The target is a DUF2218 domain-containing protein from Photobacterium.

Target sequence: MAKVHISQLHHTFQRALTDMVAGEAIEARTFKKDRGIVVLKQDVDYFIFKQFGFDNKTLTFDSVGLLKQLKKAIAKEFPRSNMAWIVHFEGVTLIETLSADHSPQPSLF

Starting nanobody, numbered sequentially along the chain: QLQLVESGGGLVQAGGSMRLSCAASRNIARMVLGWHRQAPGKQRELVAKIFSTVTYYADSVKGRFTISRDNTKNTVYLQMNSLKVEDTAVYYCAAVALGEEDPYWGQGTQVTVSS

Structure prediction before any mutation:
Amino acid sequence: MAKVHISQLHHTFQRALTDMVAGEAIEARTFKKDRGIVVLKQDVDYFIFKQFGFDNKTLTFDSVGLLKQLKKAIAKEFPRSNMAWIVHFEGVTLIETLSADHSPQPSLF
Amino acid sequence: QLQLVESGGGLVQAGGSMRLSCAASRNIARMVLGWHRQAPGKQRELVAKIFSTVTYYADSVKGRFTISRDNTKNTVYLQMNSLKVEDTAVYYCAAVALGEEDPYWGQGTQVTVSS
């Protein structure tokens, strides 16, 4: 677990997307850990995105769409934050196994 | 808007096989596609999903069911083998576009497995 300044958070995600392999996930949380963003790589150019806090949603993206969504989600969930907690996960097949959500929506996930 | 139409359901004996099809009214290449089912008295559950070449299956159907897609025909399939009575349900095709939350659903097709 590491801390990253909010001004570098989008760049942190952007760099991680180029280095991730399938089954890796990255989670960013506020200091109180009550709001955050999770990104899981499923395959080449196939990501699951989860946002929790002020908004709560789970979406599927390619890398281009994901980077655009991350910019919006960071602004929404970290509006007054200086730092974010970063956690890396490996061997993740389902995003709902991460601590942010126990009840997946009745959609395709 | 997207329309999904399932076909291929019906009555089959336990141990048998059946193939479901779902025809889409427009291109599905950049969509997450799936099959869900709802048995009497139960909640709708995910059976299988596919995006690109990546698939997921419910534990209850792994090794017996195969999801596939033909993007040139805008069609997704569910091959069901070694069918059991507990597979009896209405099967629904579903699709969600990238970056969207709300899936499109088909009307469903009944699958009945008799012992």

All structures and outcomes here are computed rather than measured, with each change in binding reflecting how a structure prediction model rates that variant's interface.

## Design 1

The binder's Tyr56 and Val96 have no steady contact with the target. How does Tyr56Asn/Val96Tyr compare with the starting nanobody, the first incumbent?

It ranks far worse, and the binder can no longer be placed with confidence. The old contacts do not explain this, though a bulky tyrosine at 96 might crowd the interface.

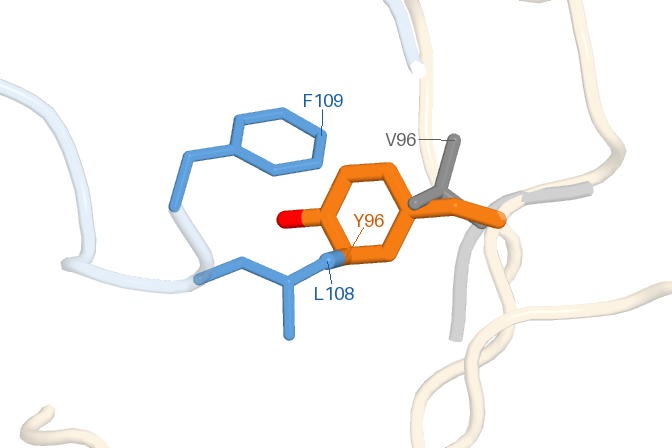
Val96Tyr near target Leu108 and Phe109, with the old side chain in gray, the new one in orange and target residues in blue. These views use one predicted model apiece and draw its polar contacts as dashes; only those that persist from model to model count as bonds in the text.

## Design 2

Glu100, in the binder's CDR3, only grazes target Leu59. What does Glu100Pro do?

The predicted effect is strongly negative, with no reliable binding arrangement. Proline restricts the backbone, so it may disturb the hydrogen bond between neighboring binder Gly99 and target Thr60.

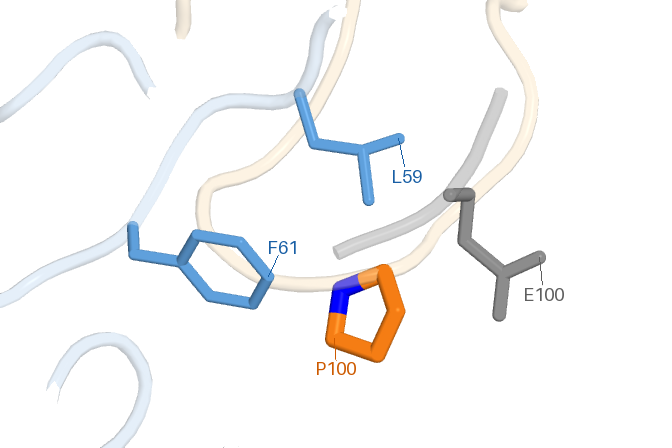
Glu100Pro beside target Leu59 and Phe61.

## Design 3

Binder Arg30 forms a salt bridge with target Asp62, and binder Lys49 rests against target Phe109. How does Arg30Asn/Lys49Leu fare?

This design ranks lower than the incumbent, and its placement is uncertain. Losing the charge pair is a plausible cause, but either replacement could be responsible.

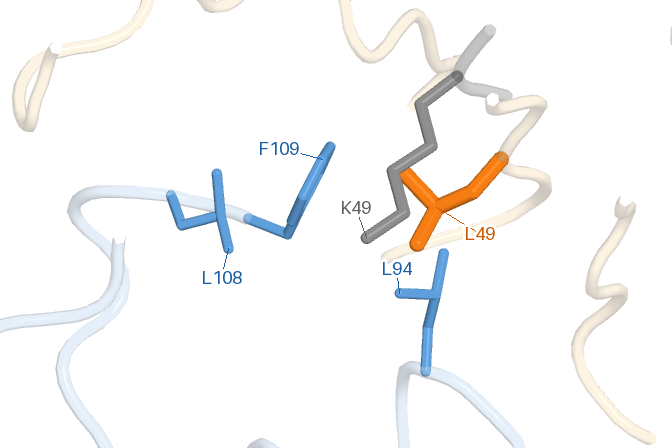
Lys49Leu with target Leu94, Leu108 and Phe109.

## Design 4

What follows from Arg30Pro/Glu100Ala, which replaces the arginine paired with target Asp62 and the glutamate that brushes target Leu59?

The pair is predicted to be deleterious, and no dependable complex emerges. A second setback without Arg30 suggests that its salt bridge matters, although neither design isolates it.

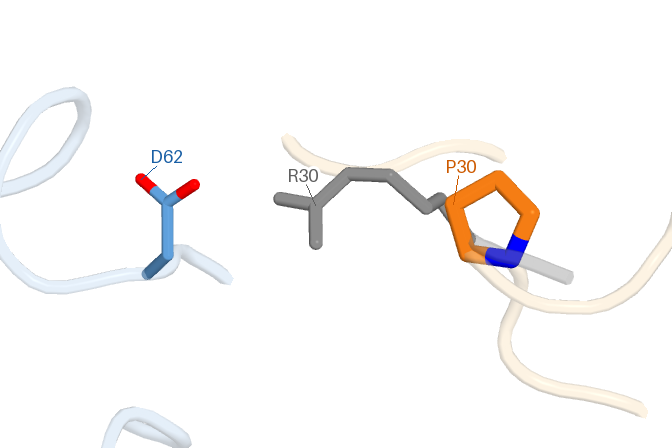
Arg30Pro next to target Asp62.

## Design 5

Binder Glu101 lies against Leu59 on a target strand. Where does Glu101Tyr rank?

It is predicted to be neutral, so the incumbent stays. The tyrosine contacts target Ile48, Thr58 and Gln105 and hydrogen-bonds to target Glu96, while binder Glu100 gains a backbone hydrogen bond with target Thr60. Binder Val32 trades target Thr60 for Tyr46, and binder Val54 trades target Tyr46 for Val44. The gains and losses appear to cancel.

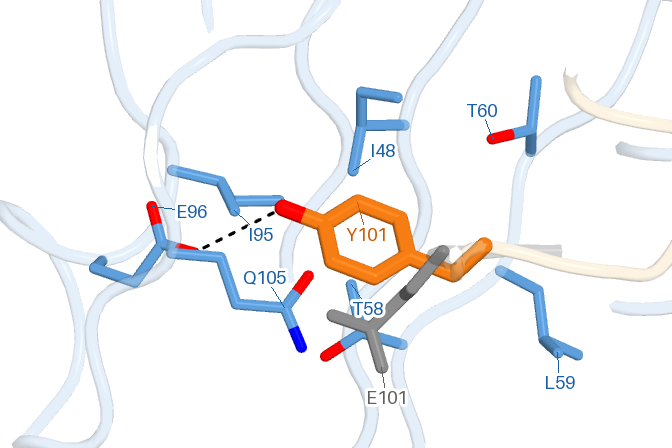
Glu101Tyr among target Ile48, Thr58, Leu59, Glu96 and Gln105, with the old binder laid onto the new pose.

## Design 6

In the binder's CDR2, Val54 touches target Asp43 and Tyr46, while Tyr56 has no steady partner. What is the effect of Val54Asn/Tyr56Asp?

The design ranks worse and cannot be positioned reliably. Asparagine may suit the target's aromatic ring less than valine does, or the added negative charge may be unwelcome near an acidic patch.

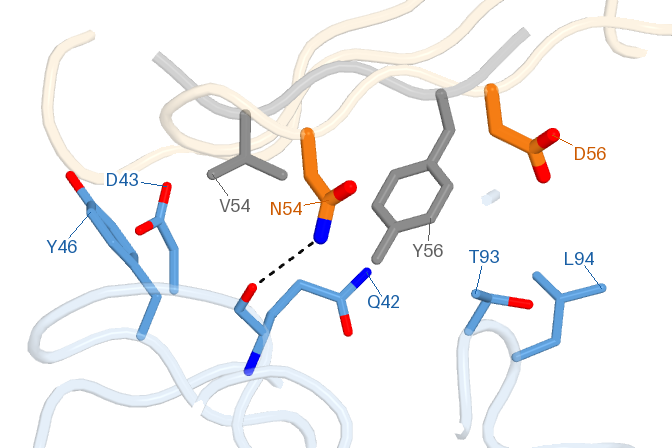
Val54Asn/Tyr56Asp with target Asp43, Tyr46, Thr93 and Leu94.

## Design 7

Binder Gly99 shares a backbone hydrogen bond with target Thr60, whereas binder Tyr56 lacks a lasting contact. How does Tyr56Trp/Gly99Leu compare?

It ranks far lower, leaving the binding geometry unresolved. Glycine's small size and flexibility may let CDR3 approach the target strand, though the tryptophan could also contribute to the loss.

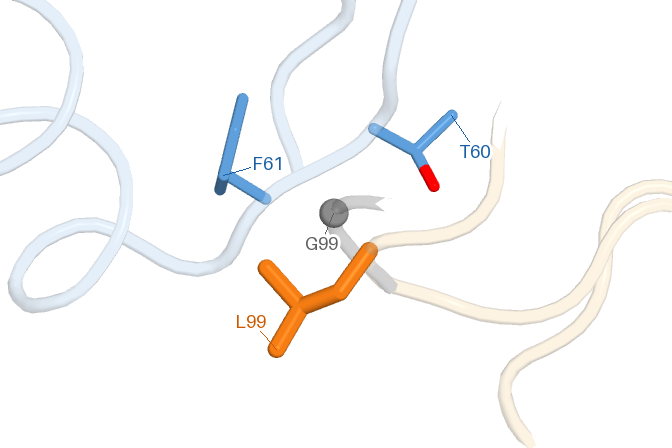
Gly99Leu beside target Thr60 and Phe61.

## Design 8

Val32, in the binder's CDR1, sits against target Thr60. What happens with Val32Tyr?

This replacement is predicted to be strongly deleterious, and no convincing complex forms. A space that accommodates valine is probably too tight for an aromatic ring.

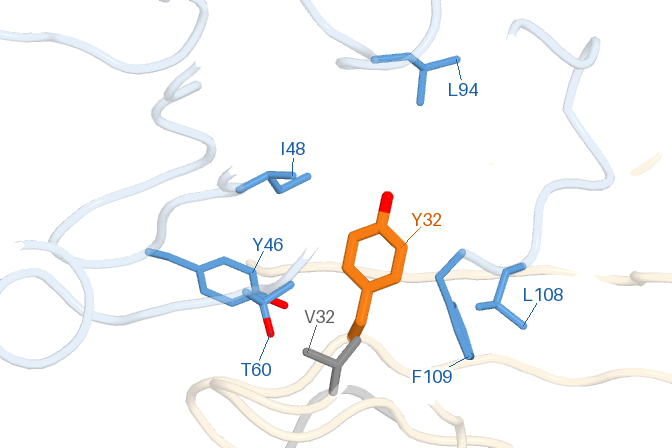
Val32Tyr amid target Tyr46, Thr60, Leu108 and Phe109.

## Design 9

Ser52, in the binder's CDR2, makes no consistent contact with the target. How does Ser52Arg fare?

It ranks better and becomes the incumbent. The arginine forms a salt bridge with target Asp45 and hydrogen-bonds to the backbone of target Val44 and Asp45. Its length and positive charge likely let it engage an acidic patch beyond serine's reach.

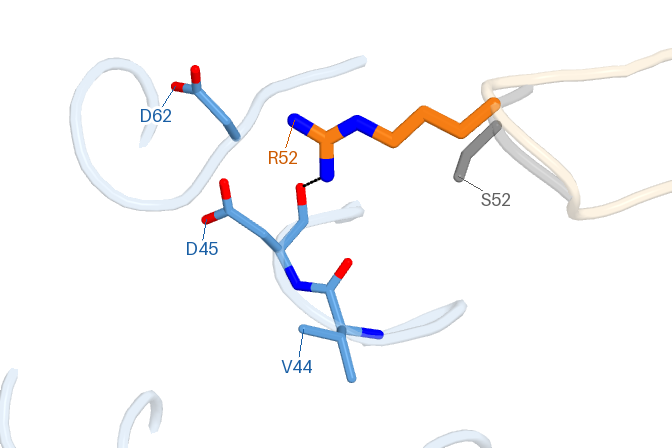
Ser52Arg with target Val44, Asp45 and Asp62.

## Design 10

Binder Phe51 leans on target Tyr46, and binder Ala97 has no regular partner. What does Phe51Tyr/Ala97Pro do?

The predicted effect is positive, and both replacements carry forward. Tyr51 keeps the contact with target Tyr46, Pro97 gains none, and binder Leu98 now reaches target Phe61. However, binder Arg52 loses its salt bridge and its bond to target Val44, and binder Tyr56 loses a contact it had acquired with target Leu94. Proline may steady CDR3, but this comparison cannot divide the credit.

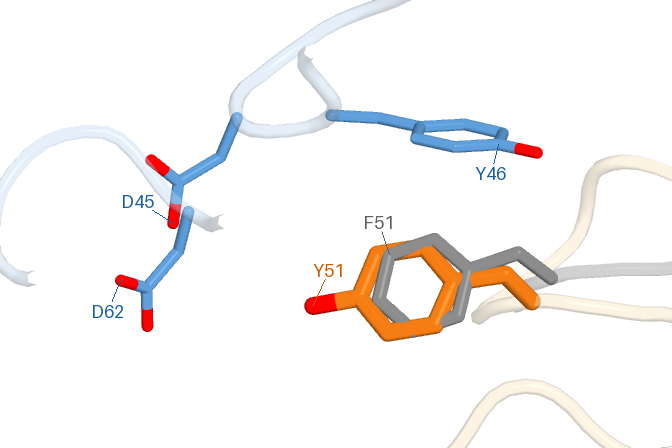
Phe51Tyr near target Asp45, Tyr46 and Asp62.

## Design 11

Binder Leu33 scarcely reaches target Phe109, while binder Tyr51 meets target Tyr46. Where does Leu33Trp/Tyr51Asp rank?

It ranks far lower than the incumbent, with no trustworthy placement. Aspartate removes an aromatic contact and may repel target Asp45, while tryptophan may be too large for position 33.

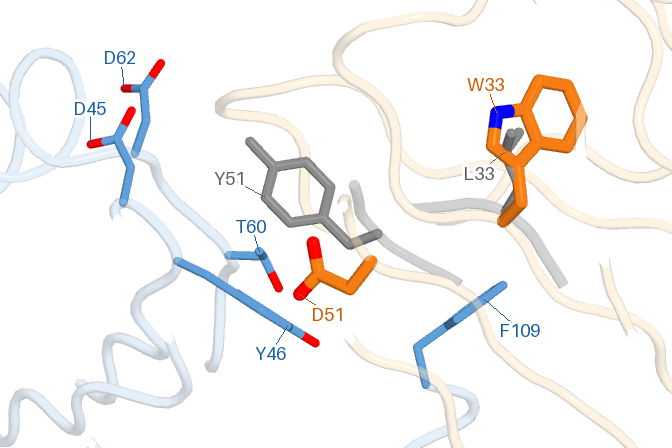
Leu33Trp/Tyr51Asp laid onto the earlier design's pose, with target Asp45, Tyr46 and Phe109.

## Design 12

Binder Glu101 still rests on target Leu59. What is the effect of Glu101Met?

The prediction is strongly negative, and the complex becomes uncertain. Charge alone is an incomplete explanation, since uncharged tyrosine was tolerated in an earlier background. The position may need a polar tip, which glutamate and tyrosine both offer.

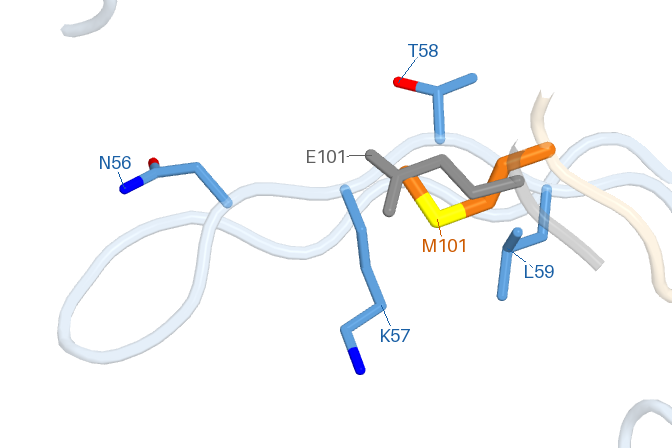
Glu101Met alongside target Lys57, Thr58 and Leu59.

## Design 13

Binder Thr53 has no stable contact, and its neighbor Val54 touches target Asp43 and Tyr46. How does Thr53Ser/Val54Tyr compare?

It ranks far higher and takes over as incumbent. Tyr54 spans target Gln42, Asp43 and Tyr46, while Ser53 just brushes Asp43. The binder shifts, bringing its Val32 against target Tyr46 and Leu108 and its framework Leu46 against target Pro106. The ring's broader surface plausibly helps, though the two replacements are not separated here.

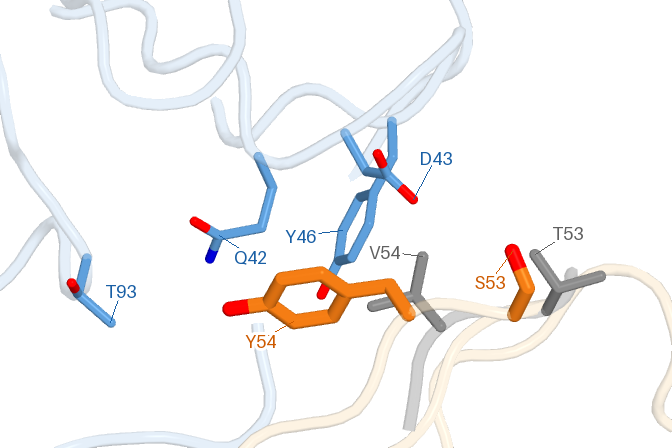
Thr53Ser/Val54Tyr with target Gln42, Asp43, Tyr46 and Thr93.

## Design 14

Binder Tyr51 lies against target Tyr46. What happens when Tyr51Phe removes its hydroxyl?

The design ranks worse. Phenylalanine retains the ring contact, and binder Arg52 gains a hydrogen bond to the backbone of target Asp45. Yet binder Leu46 leaves target Pro106, and binder Lys49 loses its hydrogen bonds to the backbone of target Ser107 and Phe109. The hydroxyl seems to help indirectly, perhaps by influencing how the binder sits.

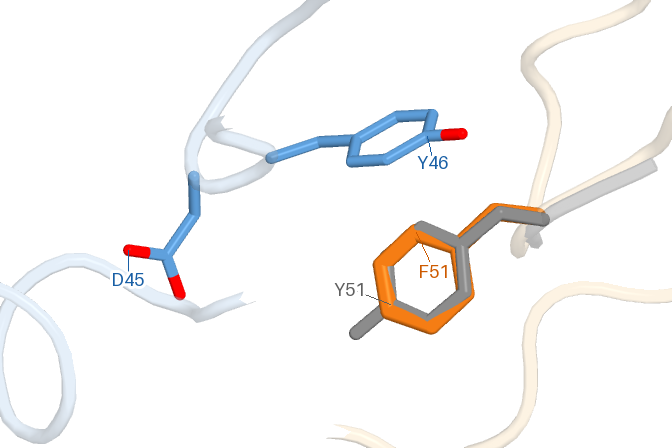
Tyr51Phe beside target Asp45 and Tyr46.

## Design 15

Binder Tyr54 covers target Gln42, Asp43 and Tyr46, and binder Val96 now touches target Leu108 and Phe109. How does Tyr54Trp/Val96Trp fare?

The pair is predicted to be highly deleterious. Trp54 keeps the same partners, but Trp96 holds only Phe109. The binder moves, separating its Val32 from target Thr60 and Leu108 and its Leu46 from target Pro106. Excess bulk at 96 would fit both this result and Design 1, though neither tests it alone.

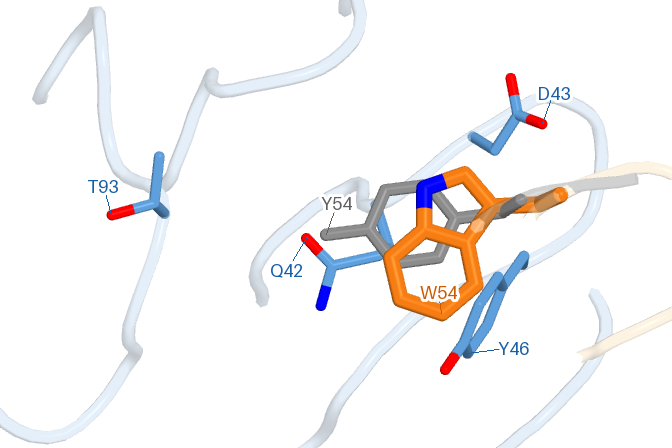
Tyr54Trp near target Gln42, Asp43 and Tyr46.

## Design 16

With binder Arg30 paired to target Asp62, and binder Tyr54 against target Gln42, Asp43 and Tyr46, what does Arg30Phe/Tyr54Phe do?

It ranks far worse. Phe54 preserves the packing, but Phe30 finds no steady partner. Binder His36 gains a hydrogen bond to the backbone of target Ser107, while the binder's Leu46 contact and Lys49 hydrogen bonds disappear. The missing salt bridge is a likely cause, although the lost hydroxyl may also count.

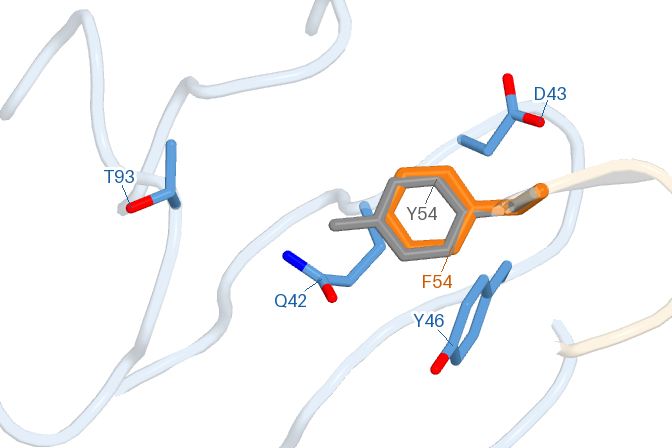
Tyr54Phe with target Gln42, Asp43 and Tyr46.

## Design 17

Binder Tyr51 and Tyr54 both touch target Tyr46, and Tyr54 also meets target Gln42 and Asp43. Where does Tyr51Phe/Tyr54Val rank?

It ranks far lower. Both new residues still touch Tyr46, and Val54 keeps Asp43 but misses Gln42. Binder Lys49 settles against target Phe109 and loses its bond to Ser107, while binder Val32 and Leu46 part from target Tyr46 and Pro106, respectively. The drop exceeds that of Tyr51Phe alone, suggesting that Tyr54 contributes in its own right.

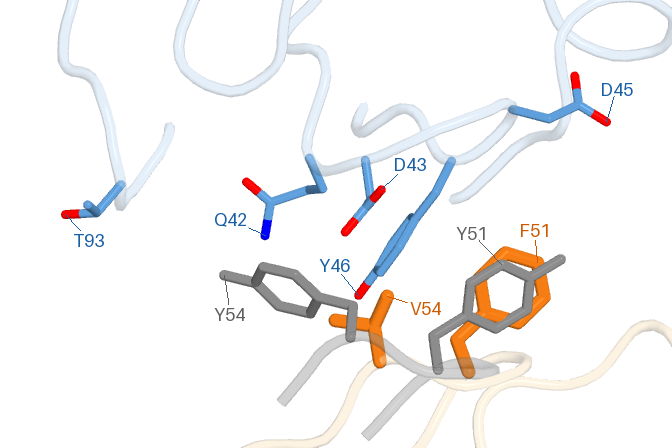
Tyr51Phe/Tyr54Val among target Gln42, Asp43, Asp45 and Tyr46.

## What the predictions favor

The best overall is Design 13, which carries Phe51Tyr/Ser52Arg/Thr53Ser/Val54Tyr/Ala97Pro. It ranks far better than the starting nanobody, and its interface is confidently predicted.

Final sequence: QLQLVESGGGLVQAGGSMRLSCAASRNIARMVLGWHRQAPGKQRELVAKIYRSYTYYADSVKGRFTISRDNTKNTVYLQMNSLKVEDTAVYYCAAVPLGEEDPYWGQGTQVTVSS

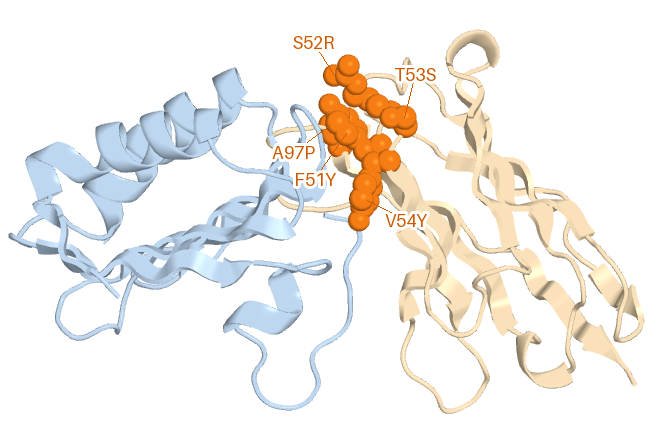
The final complex, with the target in pale blue, the binder in pale orange and side chains that differ from the start as orange spheres.

The predictions favor tyrosines at binder positions 51 and 54, both against target Tyr46. Arginine at 52 is also favored, although its salt bridge does not persist.

Along the target stretch from Lys57 to Asp62, they favor complementary charges at the ends: binder Glu101 with Lys57 and binder Arg30 with Asp62. Between these, binder Leu98 covers target Thr60 and Phe61, and binder Gly99 pairs with the backbone of Thr60.

The target's tail, Pro106 to Phe109, is met by the binder's nonpolar Val32, Leu46, Val96 and Pro103, together with His36 and hydrogen-bonding Lys49. Binder Tyr56 adds packing against target Thr93 and Leu94.

Single replacements in the binder argue against tyrosine at 32, phenylalanine at 51, proline at 100 and methionine at 101. Paired replacements warn, less conclusively, against removing Arg30, adding bulk at 33, 96 or 99, and placing aspartate at 51 or 56.